An aspartate sits in a helix of the target, a DNA-binding protein from Streptomyces, close to a group of leucines and a loop. Our binder is a nanobody directed at this patch. Every structure and binding outcome here is a computer prediction, and none comes from an experiment.

The target: MSNEDKPAAAPRSLAEALRARDDASLSALLRARPDLITPVPTDLTQLATRAGTRASVVRALERLDRFTLQTAEALAVAPDPATYDELLALMAGDDADRAVTNALPRALAALRDQALVWGSDDRLRLVRTARELLAPSPSTRPRPASAPRSRRPRRACPRAGCRRS

The starting nanobody: QVQLVETGGGLVQPGGSLRLSCAASGFTFSDYNMGWARQVPGKGLEWVSYIKSDGDTGYQDSVKGRFTISRDNAKSTVYLQMNSLKPEDTAVYYCATAFIYEGTVIFNSSWGQGTQVTVSS

Co-folded model of the target and the binder:
């Protein structure tokens, strides 16, 4: 006799978050982070453990575009867990910069897809190792980089002549 | 809640056969890839076989030709027919949902108690 299929509670760990992902989503993770299967983990709990190791997290953070990395940096100084609104406020400031507001969902999705962030929008959690790497040390604690002012390259210019970022 | 219950283990002489069953509940069975893993005491888990939701199967080299995985979606059950058993097949056998990536098998971490298979002369 089968049990009633109840909606899962919000994940309490990265491993639970990975167990909730479908095959296409997990495949995309392994394409983005191929070190996770060298060697092959036996199960998703081991996969989650590897996804949180320092060497793997450093490699994943180095591949992020600038705005996505800034989003992770904001989460590293936000409450743990954070709400989406708290993250947006850190990124956009009091005036809710429209470019940031429009870009943040995609950046957060990218962080979730790469298993650097997990949890619902009410309880966002940055992987502990990423929080440790991105949070300033007491002697070198810079402010997080400002939220991007626009989606343009460093020079505000027409498409022709802009540097790719 | 997801439940997977393994049965069918036992003691058998080399060359004998056993058929393992795994009854599943708590999820839409036909949507999931399933697999068998085994653990020899004192060693890590190793995958044995998988069967995808579409019916594709795979086997580790040491069991190819001797073991056959199958599924019955109407009964939410996966099976492992084990023939020509050898002493090195002695292990606790577990079933689990599986993620299959380019021939790599990664199991969901919800392990049950498993079923003991002992092949002894």
């Amino acid at each position: 006799m089968s049990n009633e299929d109840k909606p899962a509670a919000a994940p309490r760990s990265l491993a639970e978050a990975l167990r909730a992902r479908d095959d296409a989503s997990l495949s995309a993770l392994l394409r983005a982070r191929p070190d996770l299967i060298t060697p092959v983990p036996t199960d998703l709990t081991q996969l989650a453990t590897r996804a949180g190791t320092r060497a793997s997290v450093v490699r994943a953070l180095e591949r992020l575009d600038r705005f996505t990395l800034q989003t992770a940096e904001a989460l590293a100084v936000a409450p743990d867990p954070a709400t989406y609104d708290e993250l947006l406020a850190l990124m956009a400031g009091d005036d809710a910069d429209r470019a940031v507001t429009n870009a943040l969902p995609r950046a957060l999705a990218a962080l979730r897809d790469q298993a650097l962030v997990w949890g619902s929008d009410d309880r966002l959690r940055l992987v502990r190792t990423a929080r440790e790497l991105l949070a300033p040390s007491p002697s070198t604690r810079p402010r997080p980089a400002s939220a991007p002012r626009s989606r343009r390259p460093r020079r505000a210019c027409p498409r022709a002549g802009c540097r790719r970022s | 809640q997801v439940q997977l219950v393994e049965t069918g283990g036992g003691l058998v002489q080399p060359g004998g056969s056993l058929r393992l069953s795994c009854a599943a509940s708590g999820f839409t069975f036909s949507d999931y890839n399933m697999g068998w893993a085994r653990q020899v005491p004192g060693k890590g888990l190793e995958w044995v076989s998988y069967i995808k939701s579409d019916g594709d199967t795979g086997y580790q080299d040491s069991v190819k030709g001797r073991f056959t995985i199958s599924r019955d979606n109407a009964k939410s059950t996966v099976y492992l027919q084990m023939n020509s058993l050898k002493p090195e097949d002695t292990a606790v056998y577990y079933c689990a949902t599986a993620f299959i990536y380019e021939g790599t098998v990664i199991f969901n971490s919800s392990w049950g108690q498993g079923t003991q298979v002992t092949v002894s002369s």

Numbering runs sequentially along each chain, with no antibody scheme. The aspartate is target Asp23, hydrogen-bonded to binder Asn33 in CDR1. Binder Leu45 and Trp111, in the framework, rest on target Thr42, and most other contacts come from CDR3, where all our replacements fall. Each variant is made from, and compared with, the best design so far, the incumbent.

## Phenylalanine at 108

Binder Asn108 only grazes target Arg19 and Leu44. What outcome should we expect from N108F? Probably diminished binding. The ring packs against target Met1, Arg19, Leu26 and Leu44, but perhaps suits the polar groups nearby less well than an amide.

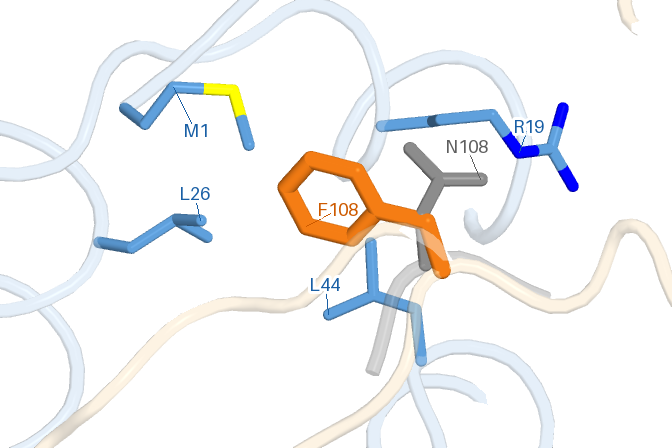
N108F with target Met1, Arg19, Leu26 and Leu44; in the close-ups, old side chains are gray, new ones orange and target residues blue. Throughout, dashed lines are the polar contacts of just the one model drawn; the text counts only contacts that most of the models share.

## Phenylalanine at 106

Binder Ile106 nestles against target Pro41, Asp43 and Leu44. Does I106F send predicted binding up, down or nowhere? Far down. No reliable pose emerges, possibly because a broad ring cannot fit where the compact, branched isoleucine does.

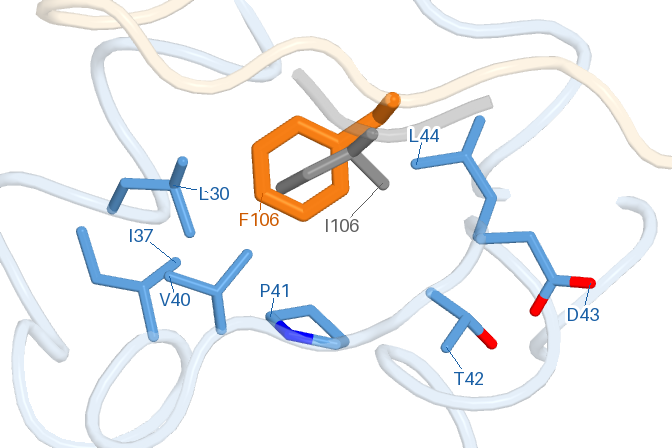
I106F with target Pro41, Asp43 and Leu44.

## Positions 106 and 108

How is predicted binding affected by I106R with N108P, changing both the isoleucine on that target loop and the asparagine skimming Arg19 and Leu44? Very negatively. The complex becomes uncertain. A charge in a greasy spot or a proline constraining the backbone could each be responsible.

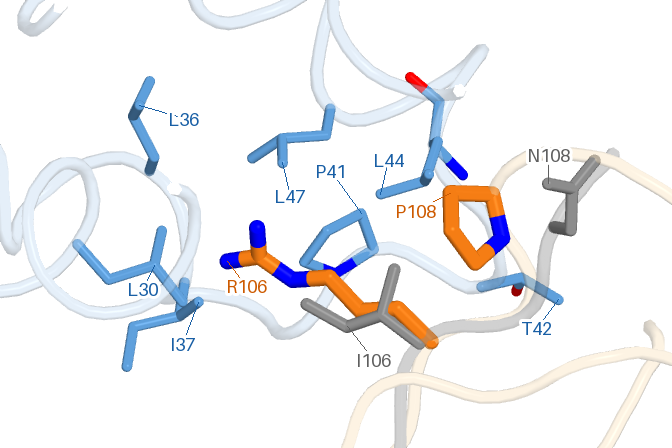
I106R and N108P, laid onto the incumbent's pose, with target Leu30, Pro41 and Leu44.

## Glutamine at 108

Is modelled binding worse or better with N108Q, which lengthens that loosely touching asparagine by one carbon? Better. The pose shifts, and Gln108 forms a hydrogen bond involving backbone with target Arg19 while packing on Leu44. Extra reach probably helps, and this variant becomes the incumbent.

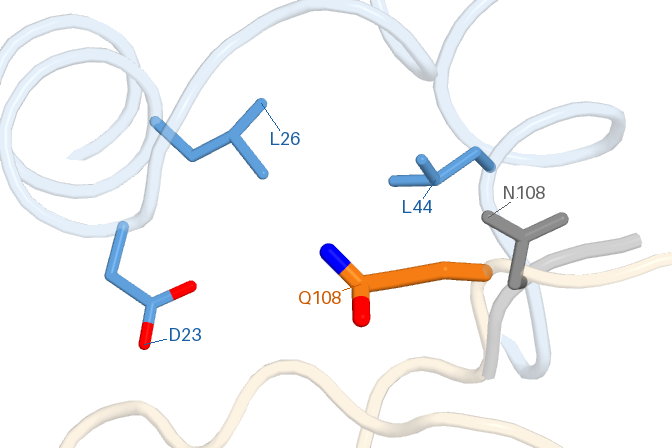
N108Q, the old binder laid onto the new pose, with target Asp23, Leu26 and Leu44.

## Positions 99 and 109

Binder Phe99 covers target Asp23, Leu26, Ser27 and Leu30, while binder Ser109 has no lasting contact. What should we expect from F99L with S109G? Probably much diminished binding. Leu99 keeps only Asp23 and Leu26, and Gly109 makes no stable contact either. Lost coverage of the helix is a plausible cause, though the replacements are not tested separately.

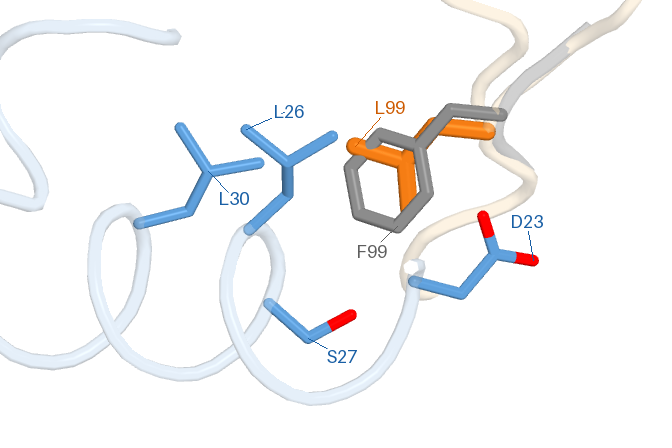
F99L with target Asp23, Leu26, Ser27 and Leu30.

## Arginine at 108

Binder Gln108 engages target Arg19 and Leu44. Up, down or flat: where does Q108R take predicted binding? Up. Arg108 still packs on Leu44, hydrogen-bonds to the backbone of target Arg19 and Arg21, and forms a salt bridge with Asp23. Its positive tip seems well matched to the backbone oxygens and the carboxylate, and we carry it forward.

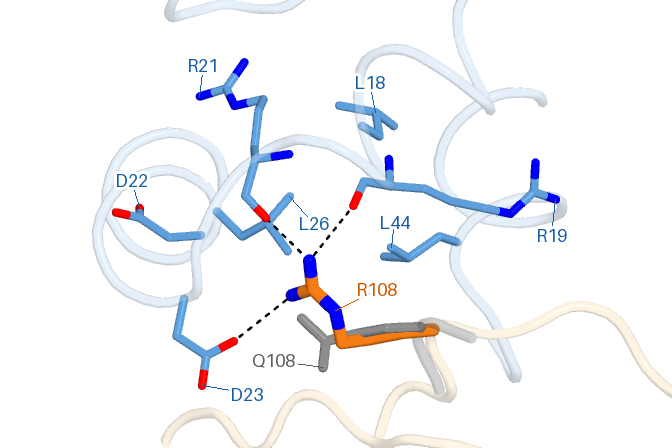
Q108R with target Arg19, Arg21, Asp23 and Leu44.

## Tyrosine at 107

Binder Phe107 pairs backbone to backbone with target Thr42 and Leu44. How does F107Y affect modelled binding? Negatively. The hydrogen bonds survive and the tyrosine also leans on target Asp43, so the contacts do not explain the decline.

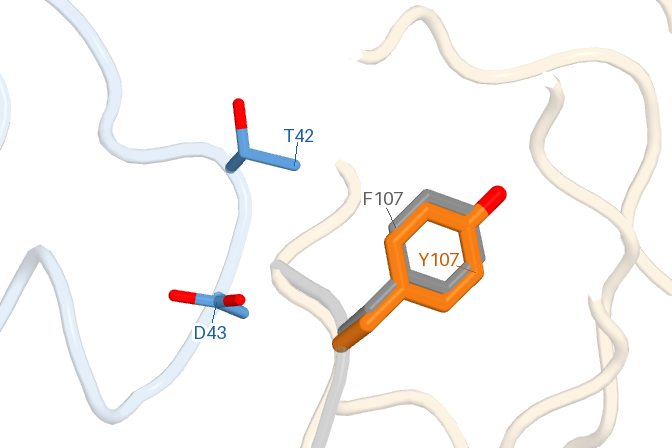
F107Y with target Thr42 and Asp43.

## Threonine at 101

Binder Tyr101 lies across target Ser27, Leu30 and Ile37. Is predicted binding worse or better with Y101T? Worse. Threonine merely brushes Ser27, and is presumably too short to reach the two hydrophobic residues.

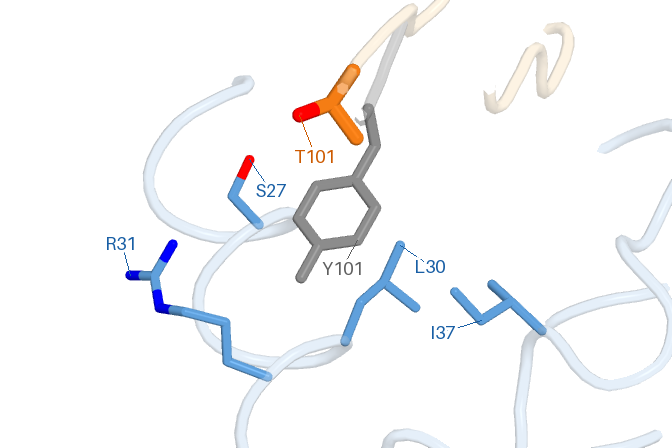
Y101T with target Ser27, Leu30 and Ile37.

## Positions 101 and 106

What do we expect from Y101N with I106S, replacing the binder's tyrosine on target Leu30 and Ile37 and its isoleucine on Pro41 and Leu44? Probably greatly diminished binding. The nanobody has no dependable placement. Two small polar residues likely give up too much hydrophobic packing, but we cannot divide the blame.

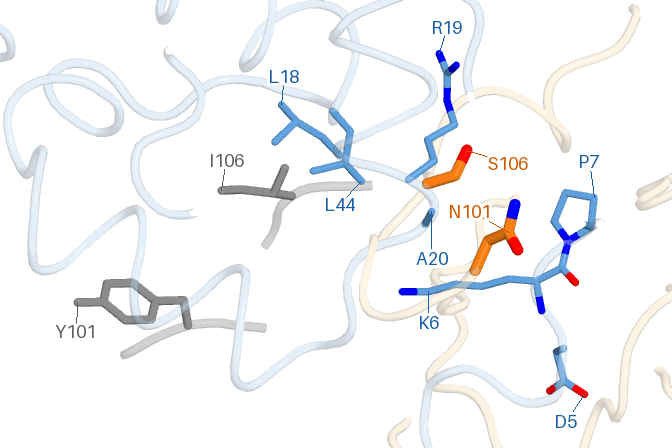
Y101N and I106S, laid onto the incumbent's pose, with target Leu18, Arg19 and Leu44.

## Glutamate at 108

Binder Arg108 ties together target Asp23, Leu44 and the backbone of Arg19 and Arg21. Does predicted binding rise, fall or hold with R108E? It falls steeply. Glutamate keeps the Leu44 packing, but loses the hydrogen bonds and sets a negative charge beside Asp23, probably turning attraction into repulsion.

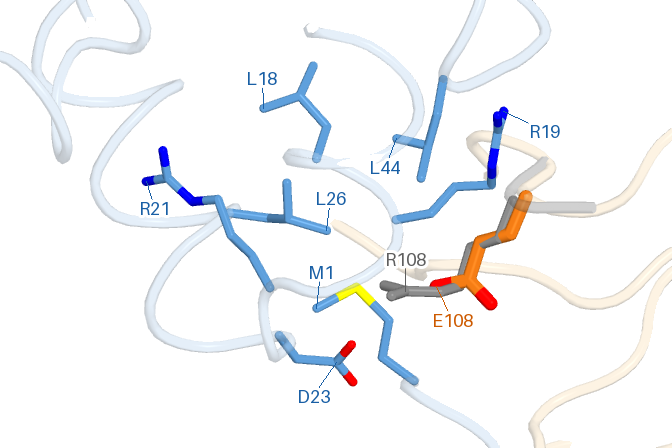
R108E with target Arg19, Arg21, Asp23 and Leu44.

## Tyrosine at 108

And how is modelled binding affected if R108Y replaces that same salt-bridging arginine? Very negatively. Tyrosine packs on target Arg19, Leu26 and Leu44 and even hydrogen-bonds to Asp23. Apparently this cannot make up for the lost charge and the bonds to the target's backbone.

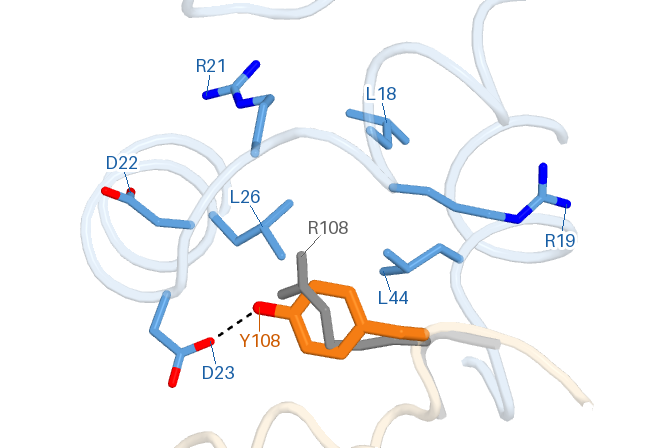
R108Y with target Arg19, Asp23, Leu26 and Leu44.

## Methionine at 101

Return to binder Tyr101, on target Ser27, Leu30 and Ile37. Is predicted binding worse or better with Y101M? Neither; it is about the same. Methionine loses Ile37 but holds Ser27 and Leu30, suggesting that reaching Leu30 matters more than having a ring. The incumbent keeps its tyrosine.

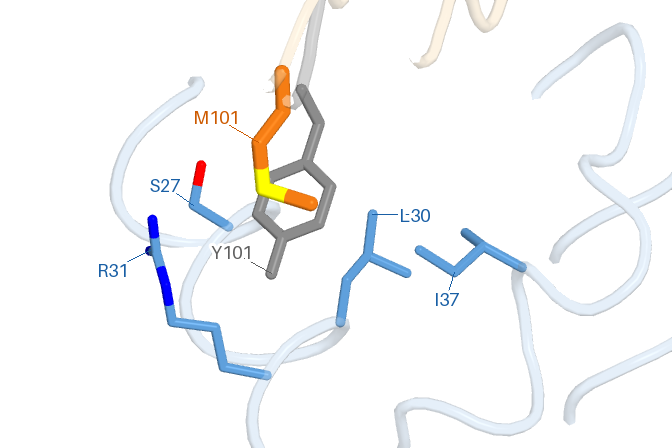
Y101M with target Ser27, Leu30 and Ile37.

## Positions 104 and 109

Binder Thr104 rests on target Val40, and binder Ser109 has no steady partner. What is the expected outcome of T104L with S109G? Probably improved binding. Leu104 also rests on Val40, and Gly109 just grazes target Arg19. Leucine may suit the nonpolar valine better, or glycine may relax the loop; we cannot tell which. Both enter the incumbent.

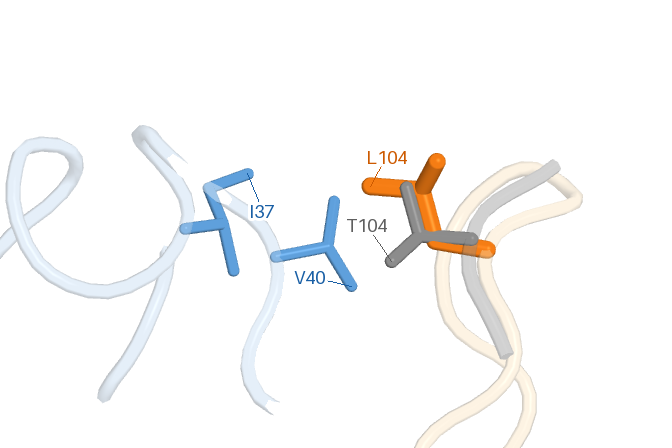
T104L with target Ile37 and Val40.

## Arginine at 107

Binder Phe107 now packs on target Asp43 besides its backbone bonds to Thr42 and Leu44. Up, down or flat for predicted binding with F107R? Down. Arginine keeps these contacts and adds a salt bridge to Asp43, but binder Leu45 loses target Thr42 and binder Ile106 loses target Leu44. That packing may be worth more than the new charge pair.

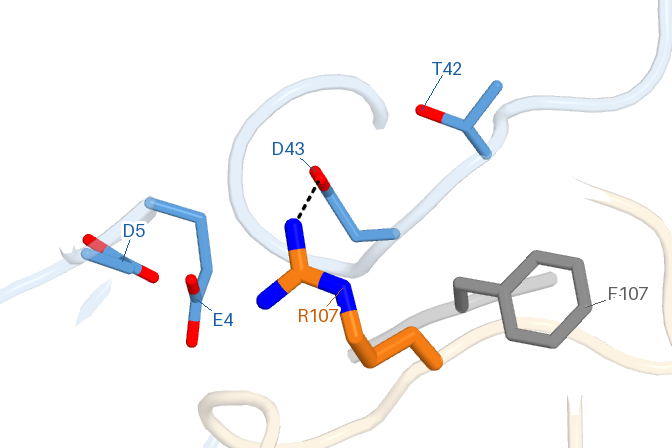
F107R with target Thr42 and Asp43.

## Positions 105 and 108

Binder Val105 lightly touches target Val40, Pro41 and Thr42, while binder Arg108 holds Asp23 and the nearby backbone. How does V105A with R108W affect predicted binding? Very negatively. No trustworthy pose is found. Losing the arginine fits what we have seen, although the alanine may contribute.

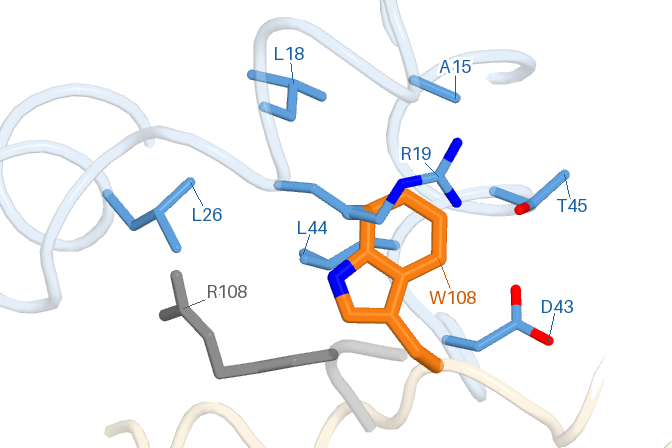
R108W with target Arg19, Leu26 and Leu44.

## What the target wants

The best design overall carries T104L, N108R and S109G. It is predicted to bind far better than the start, with a confidently modelled interface.

Its sequence: QVQLVETGGGLVQPGGSLRLSCAASGFTFSDYNMGWARQVPGKGLEWVSYIKSDGDTGYQDSVKGRFTISRDNAKSTVYLQMNSLKPEDTAVYYCATAFIYEGLVIFRGSWGQGTQVTVSS

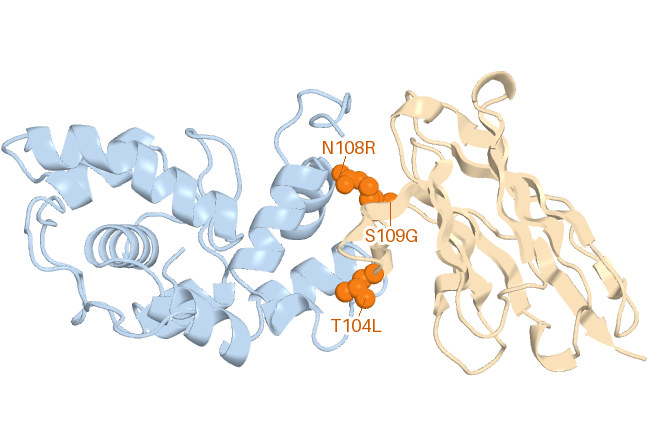
The final complex, target pale blue and binder pale orange, with side chains that differ from the start as orange spheres.

So what do the predictions favor? At binder position 108, they favor a long, positive hydrogen-bond donor that reaches target Asp23 and the backbone of Arg19 and Arg21. Aromatic rings and negative charge fare poorly there.

Along the target helix, they favor generous hydrophobic cover: phenylalanine at binder 99, and tyrosine or methionine at 101, long enough to meet target Leu30. Against the target loop, they favor isoleucine at binder 106 and phenylalanine at 107, whose backbone pairs with target Thr42 and Leu44. Leu104 and Gly109 are supported only as a pair.

The predictions argue against a short side chain at 101, a ring at 106, and tyrosine or arginine at 107, where even an added salt bridge accompanies weaker modelled binding.